Q: The target is a bacterial phosphoribosylglycinamide formyltransferase: MDPLEPLRAICLALPEVEERLSHGEPAWFVRGRRTFVMYADHHHDDRVACWCAAPPGAQGEMVAAEPDRFFRPPYVGHRGWLGVYLDVPVDWAEVRAVVREAYRTVAPKSLVARLEG

The starting antibody Fv, with heavy (HC) and light (LC) chains each numbered sequentially, is: VH: QVQLVQSGAEVKKPGSSVKVSCKASGGSFSKQDYSWVRQAPGQGLEWMGGIMVIFDITNYAQKFQGRVTITADESTSTAYMELSSLRSEDTAVYYCARESAVLNSATNTYGLVLDIWGQGTTVTVSS VL: QSALTQPASVSASPGQSITISCTGTSSDIGYGNFVSWYQQHPGKAPKLLIFDVSKRPSGVSHRFSGSKSGNTASLTISGLQAEDEADYYCASYTSSGTYVFGTGTKVTVL

A: Every structure and binding outcome here comes from computation, not experiment.

Q: The first trial is HC T109Y, in CDR-H3, where Thr109 lies against target Arg72. How is the favourability of binding affected?

A: It is predicted to be about the same, so the starting design remains the template. Tyr109 keeps the Arg72 contact and reaches target Val63, with no evident benefit.

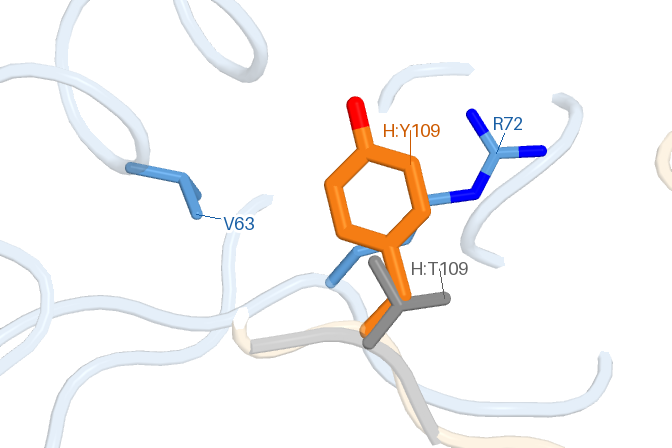
HC T109Y near target Val63 and Arg72, with the old side chain gray, the new one orange and the target blue. Only one of the repeated predictions is pictured each time, with dashes for its possible hydrogen bonds; the text goes by what most predictions agree on, which may be fewer bonds.

Q: What do HC I57Q, N59G and T109S do to complex formation? Ile57 touches target Met38 and Val76, Asn59 hydrogen-bonds to Arg79 and the Tyr75 backbone, and Thr109 meets Arg72.

A: It is predicted to be disfavoured. Ser109 still meets Arg72, but Gln57 loses Val76 and Gly59 makes neither hydrogen bond. Those CDR-H2 losses are the likely cost.

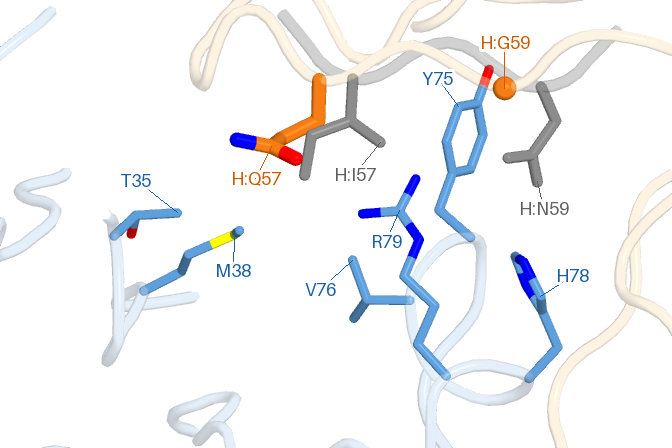
HC I57Q and N59G near target Met38, Tyr75, Val76 and Arg79.

Q: Do HC F55S, HC N108R and LC Y93V leave affinity intact? Phe55 rests on target Ala27 and Met38, Asn108 contacts Pro67, Phe70, Phe71 and Arg72, and Tyr93 grazes Pro74 and Tyr75.

A: No, predicted affinity drops sharply, and no reliable binding arrangement emerges. Removing two aromatic rings or adding a long, charged arginine could each contribute.

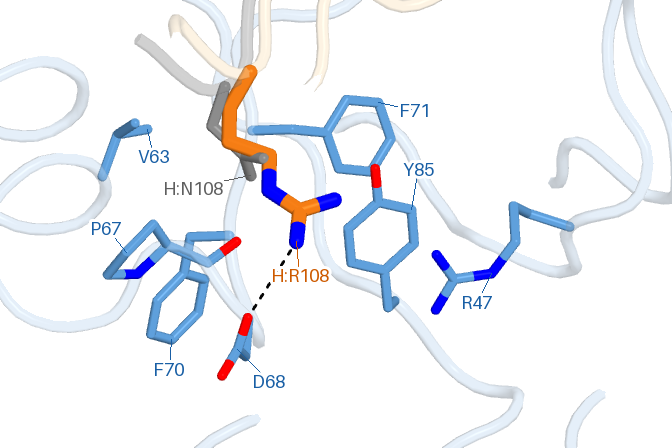
HC N108R near target Pro67, Phe70 and Phe71.

Q: LC Gly97, in CDR-L3, only brushes target His78. Does LC G97L outperform the template?

A: No, it is predicted to bind far worse, and its position on the target is uncertain. Leucine may be hard to accommodate without shifting neighbouring contacts.

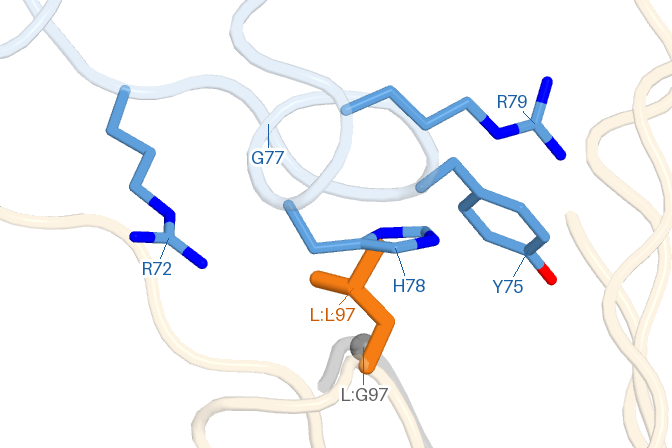
LC G97L laid onto the template's pose, near target Arg72, Gly77 and His78.

Q: HC Asn108 touches target Pro67 and Phe71 and hydrogen-bonds to the backbones of Pro67, Phe70 and Arg72. How does HC N108G affect binding?

A: Predicted favourability goes up, making this the template. Gly108 keeps only the backbone-to-backbone bond with Arg72, while HC Phe55 gains contact with target Tyr39. Glycine's small size and flexibility may let the loop settle more comfortably.

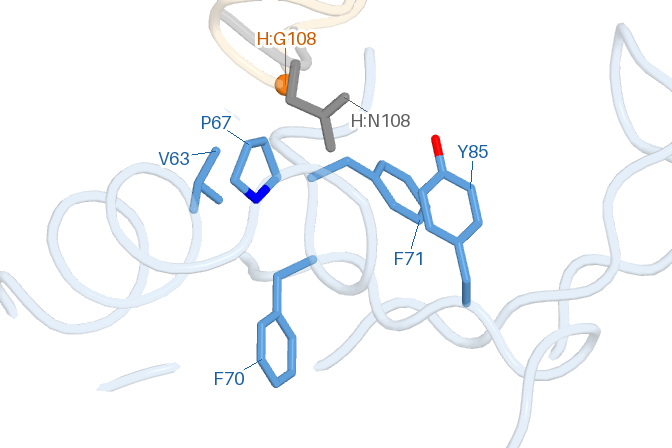
HC N108G near target Pro67, Phe70 and Phe71.

Q: What is expected from HC G108L, replacing that glycine paired with target Arg72?

A: Complex formation is predicted to be strongly disfavoured, with no dependable pose. Asparagine fits here at a similar size, so leucine's trouble may be bulk that cannot hydrogen-bond to the nearby target backbone.

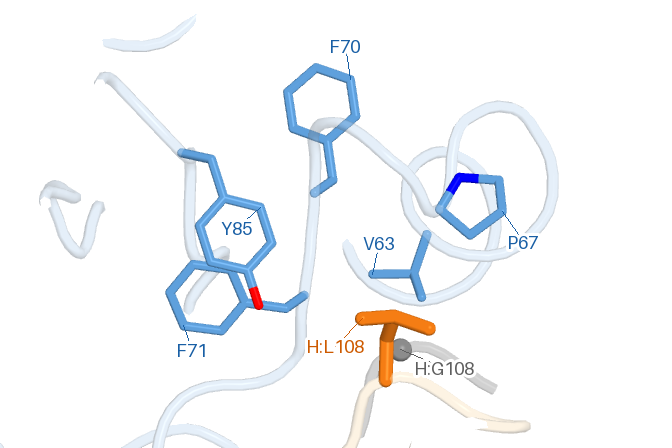
HC G108L near target Val63, Pro67 and Phe71.

Q: Does affinity survive HC G50K, HC G108A and LC Y31H? Gly50 skims target Tyr75, while Gly108 and Tyr31 both hydrogen-bond to Arg72.

A: No, predicted affinity falls steeply. The antibody docks differently, with Ala108 on target Glu61 and Met62, Lys50 near Ala93 and His31 near Glu66. Any of the edits could be responsible.

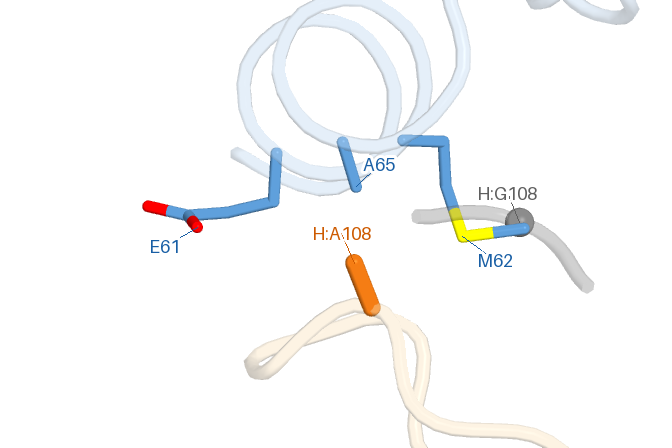
HC G108A near target Glu61, Met62 and Ala65, with the template laid onto the variant's pose.

Q: Does a variant with HC Y34F, I54V and N104D beat the template? Tyr34 grazes target Tyr75, Ile54 touches Glu25 and His43 and bonds through its backbone to Ser22, and Asn104 has no stable contact.

A: Yes, it is predicted to bind better, and all three edits carry forward. Their contacts are unchanged, although LC Tyr93 gains a hydrogen bond to the target Tyr75 backbone. That bond also appears with HC T109Y without benefit, so the gain is unexplained.

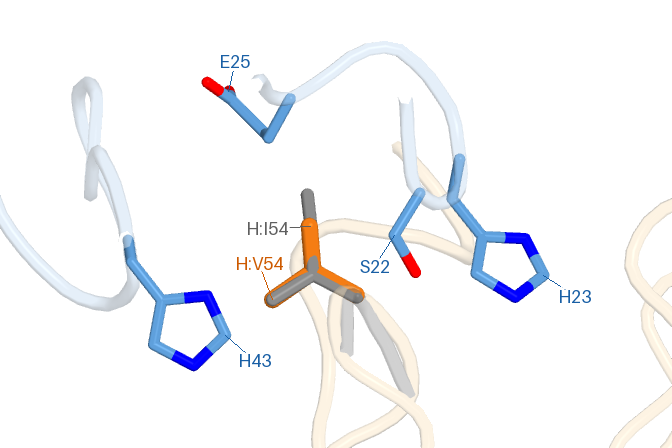
HC I54V near target Ser22, Glu25 and His43.

Q: HC Ile51 and LC Tyr93 both hydrogen-bond to target Tyr75. How do HC I51V and LC Y93R affect binding?

A: Predicted favourability goes far down. Val51 keeps its backbone bond, but Arg93 finds no lasting partner. HC Leu112 leaves target Pro74 and Tyr75, and LC Tyr31 loses its bond to Arg72. The ring of Tyr93 may support this cluster, though neither edit is isolated.

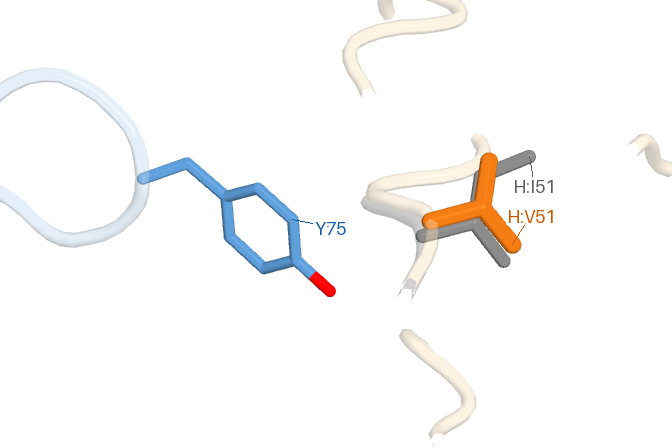
HC I51V beside target Tyr75.

Q: LC Thr98 makes no consistent target contact. What does LC T98N do to complex formation?

A: It is predicted to be essentially unaffected, and the template stays. Asn98 also sits clear of the target, and small gains and losses elsewhere seem to cancel.

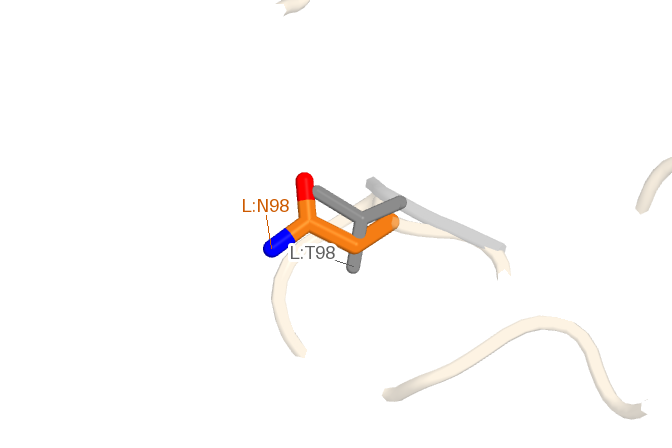
LC T98N, with no target residue close enough to draw.

Q: Is affinity preserved with HC S30R, F34K and L103F? Ser30 touches target His23, Phe34 brushes Tyr75 and Leu103 brushes Tyr85.

A: No, predicted affinity drops. Arg30 adds a salt bridge to target Glu25, while Lys34 and Phe103 remain marginal contacts. Swapping an aromatic ring for a charge at HC position 34 may unsettle the antibody's own packing.

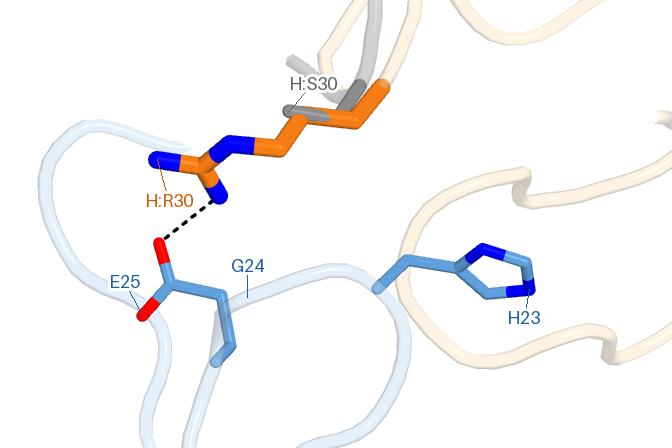
HC S30R near target His23 and Glu25.

Q: Do HC F55Y and L103S improve on the template? Phe55 now lies against target Glu25 and Met38, and Leu103 grazes Tyr85.

A: No, predicted binding is much weaker. Tyr55 adds hydrogen bonds to the target Pro26 and Tyr39 backbones, but Ser103 makes no steady contact and HC Leu112 loses target Pro74. Burying a hydroxyl may be costly, or CDR-H3 may miss Leu103.

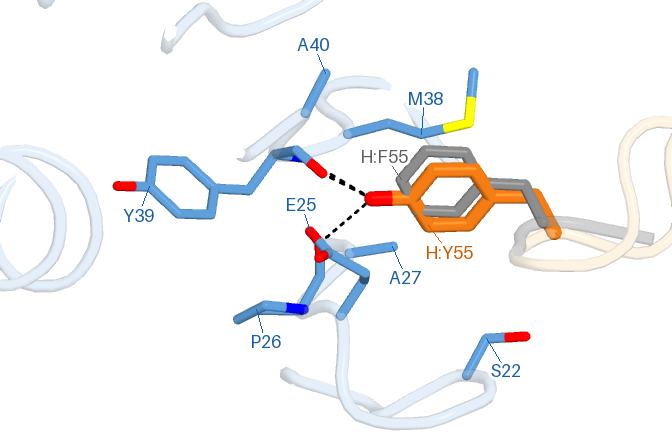
HC F55Y near target Pro26, Met38 and Tyr39.

Q: How does binding respond to HC V54T, I57E and T109W? Val54 contacts target Ser22, Glu25 and His43, Ile57 contacts Met38, Tyr75 and Val76, and Thr109 contacts Arg72.

A: Predicted favourability goes down. Thr54 adds target His23, and Trp109 stays on Arg72. Glu57 forms a salt bridge with Arg79 but gives up Tyr75 and Val76. As with Gln57, a polar side chain probably suits this hydrophobic patch poorly.

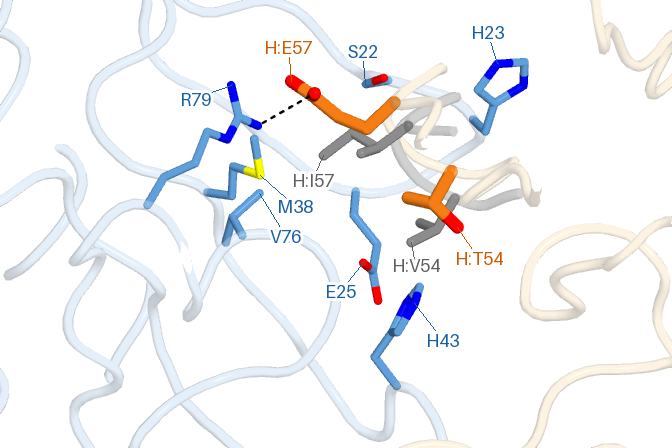
HC V54T and I57E near target His23, Met38, Val76 and Arg79.

Q: What is the forecast for HC F55W with LC Y31F? Phe55 touches target Glu25 and Met38, and Tyr31 both touches and hydrogen-bonds to Arg72.

A: Complex formation is predicted to be favoured, and both edits join the template. Trp55 rests on target Ser22 and Met38, and Phe31 stays against Arg72 without the hydrogen bond. The broader tryptophan ring may fill its site better, but either edit could supply the gain.

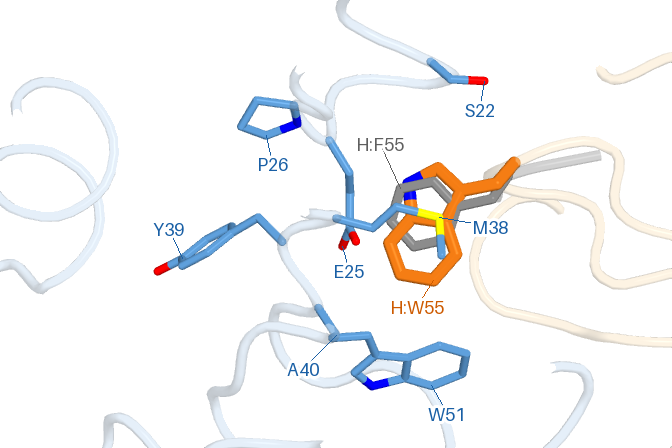
HC F55W near target Ser22, Glu25 and Met38.

Q: HC Ala101 touches target His44, and LC Ser96 skims His78. Do HC A101T and LC S96P leave affinity intact?

A: No, predicted affinity declines. Thr101 adds target Pro74 and Pro96 still skims His78, but HC Leu112 and LC Tyr93 lose their hold on Tyr75. A branched threonine or rigid proline may displace those neighbours.

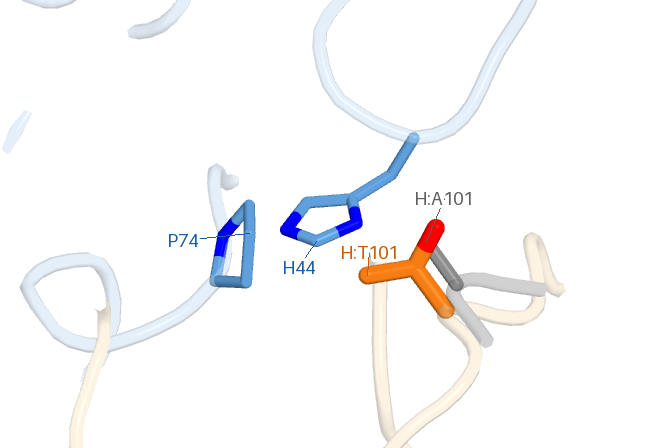
HC A101T near target His44 and Pro74.

Q: Do HC G50E and LC G97L together outperform the template? These glycines lightly touch target Tyr75 and His78, respectively.

A: No, predicted binding is weaker. This time Leu97 finds a place, against target Arg72, Gly77 and His78, and Glu50 presses on Tyr75. However, HC Ile51 and Ile57 lose Tyr75, and HC Val54 loses target His43. The added bulk seems to shift CDR-H2.

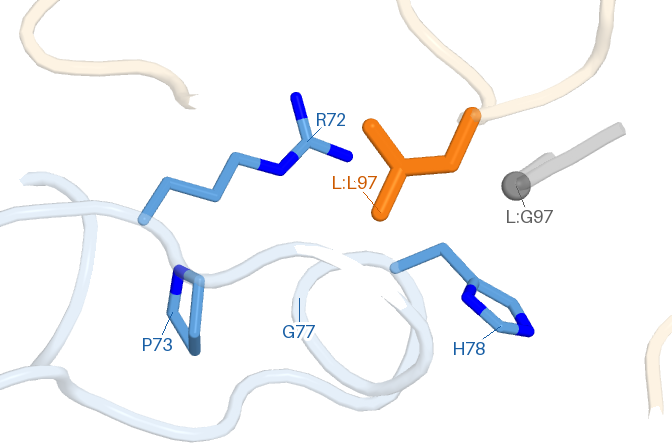
LC G97L near target Arg72, Gly77 and His78.

Q: HC Ser100 has no stable target contact. How does HC S100A affect binding?

A: It is predicted to be about the same, so the template stands. Ala100 is also out of contact, suggesting the hydroxyl matters little.

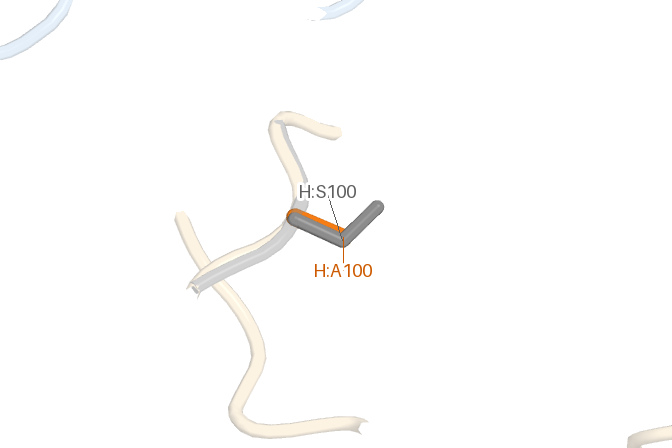
HC S100A, with no target residue close enough to draw.

Q: Which design is best overall?

A: The template with HC Y34F, I54V, F55W, N104D and N108G plus LC Y31F. It is predicted to bind far better than the start, with a confidently modelled interface: VH: QVQLVQSGAEVKKPGSSVKVSCKASGGSFSKQDFSWVRQAPGQGLEWMGGIMVVWDITNYAQKFQGRVTITADESTSTAYMELSSLRSEDTAVYYCARESAVLDSATGTYGLVLDIWGQGTTVTVSS VL: QSALTQPASVSASPGQSITISCTGTSSDIGFGNFVSWYQQHPGKAPKLLIFDVSKRPSGVSHRFSGSKSGNTASLTISGLQAEDEADYYCASYTSSGTYVFGTGTKVTVL

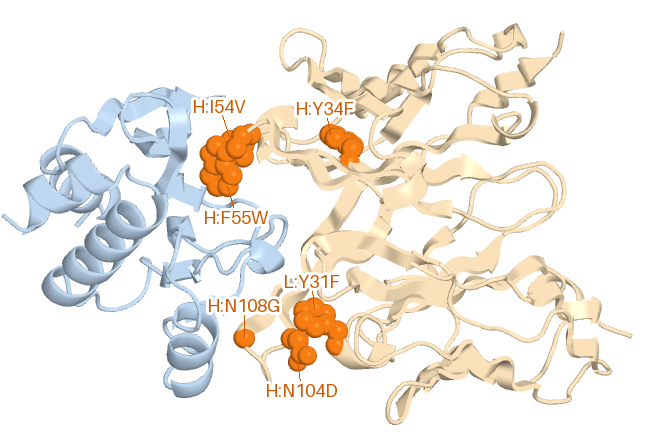
The final complex, target pale blue and binder pale orange, with side chains that differ from the start as orange spheres.

Q: What does this target want from a binder?

A: The predictions favour a close fit around target Arg72 to Val76. HC Gly108 and Tyr110 pair with the Arg72 backbone, and LC Phe31 lies against that residue. Tyr110 also hydrogen-bonds to target Asp45 and Tyr85. Target Tyr75 takes hydrogen bonds from HC Ile51, Asn59 and Glu99 and LC Tyr93, and hydrophobic packing from HC Met52, Ile57 and Leu112.

Around target Met38, the favoured side chains are a large aromatic at HC 55 and an aliphatic one at HC 57. Polar partners serve the neighbouring patch: HC Lys31 for target Glu25, HC Asp33 for His43 and His44, and HC Glu74 for His23.

The predictions favour keeping glycine at HC 108 and LC 97 and, on evidence only from combined edits, avoiding charge at HC 34, 50 and 57 and LC 93. Extra salt bridges or hydrogen bonds do not ensure better predicted binding, and variants that loosen the packing on target Pro74 and Tyr75 fare worse.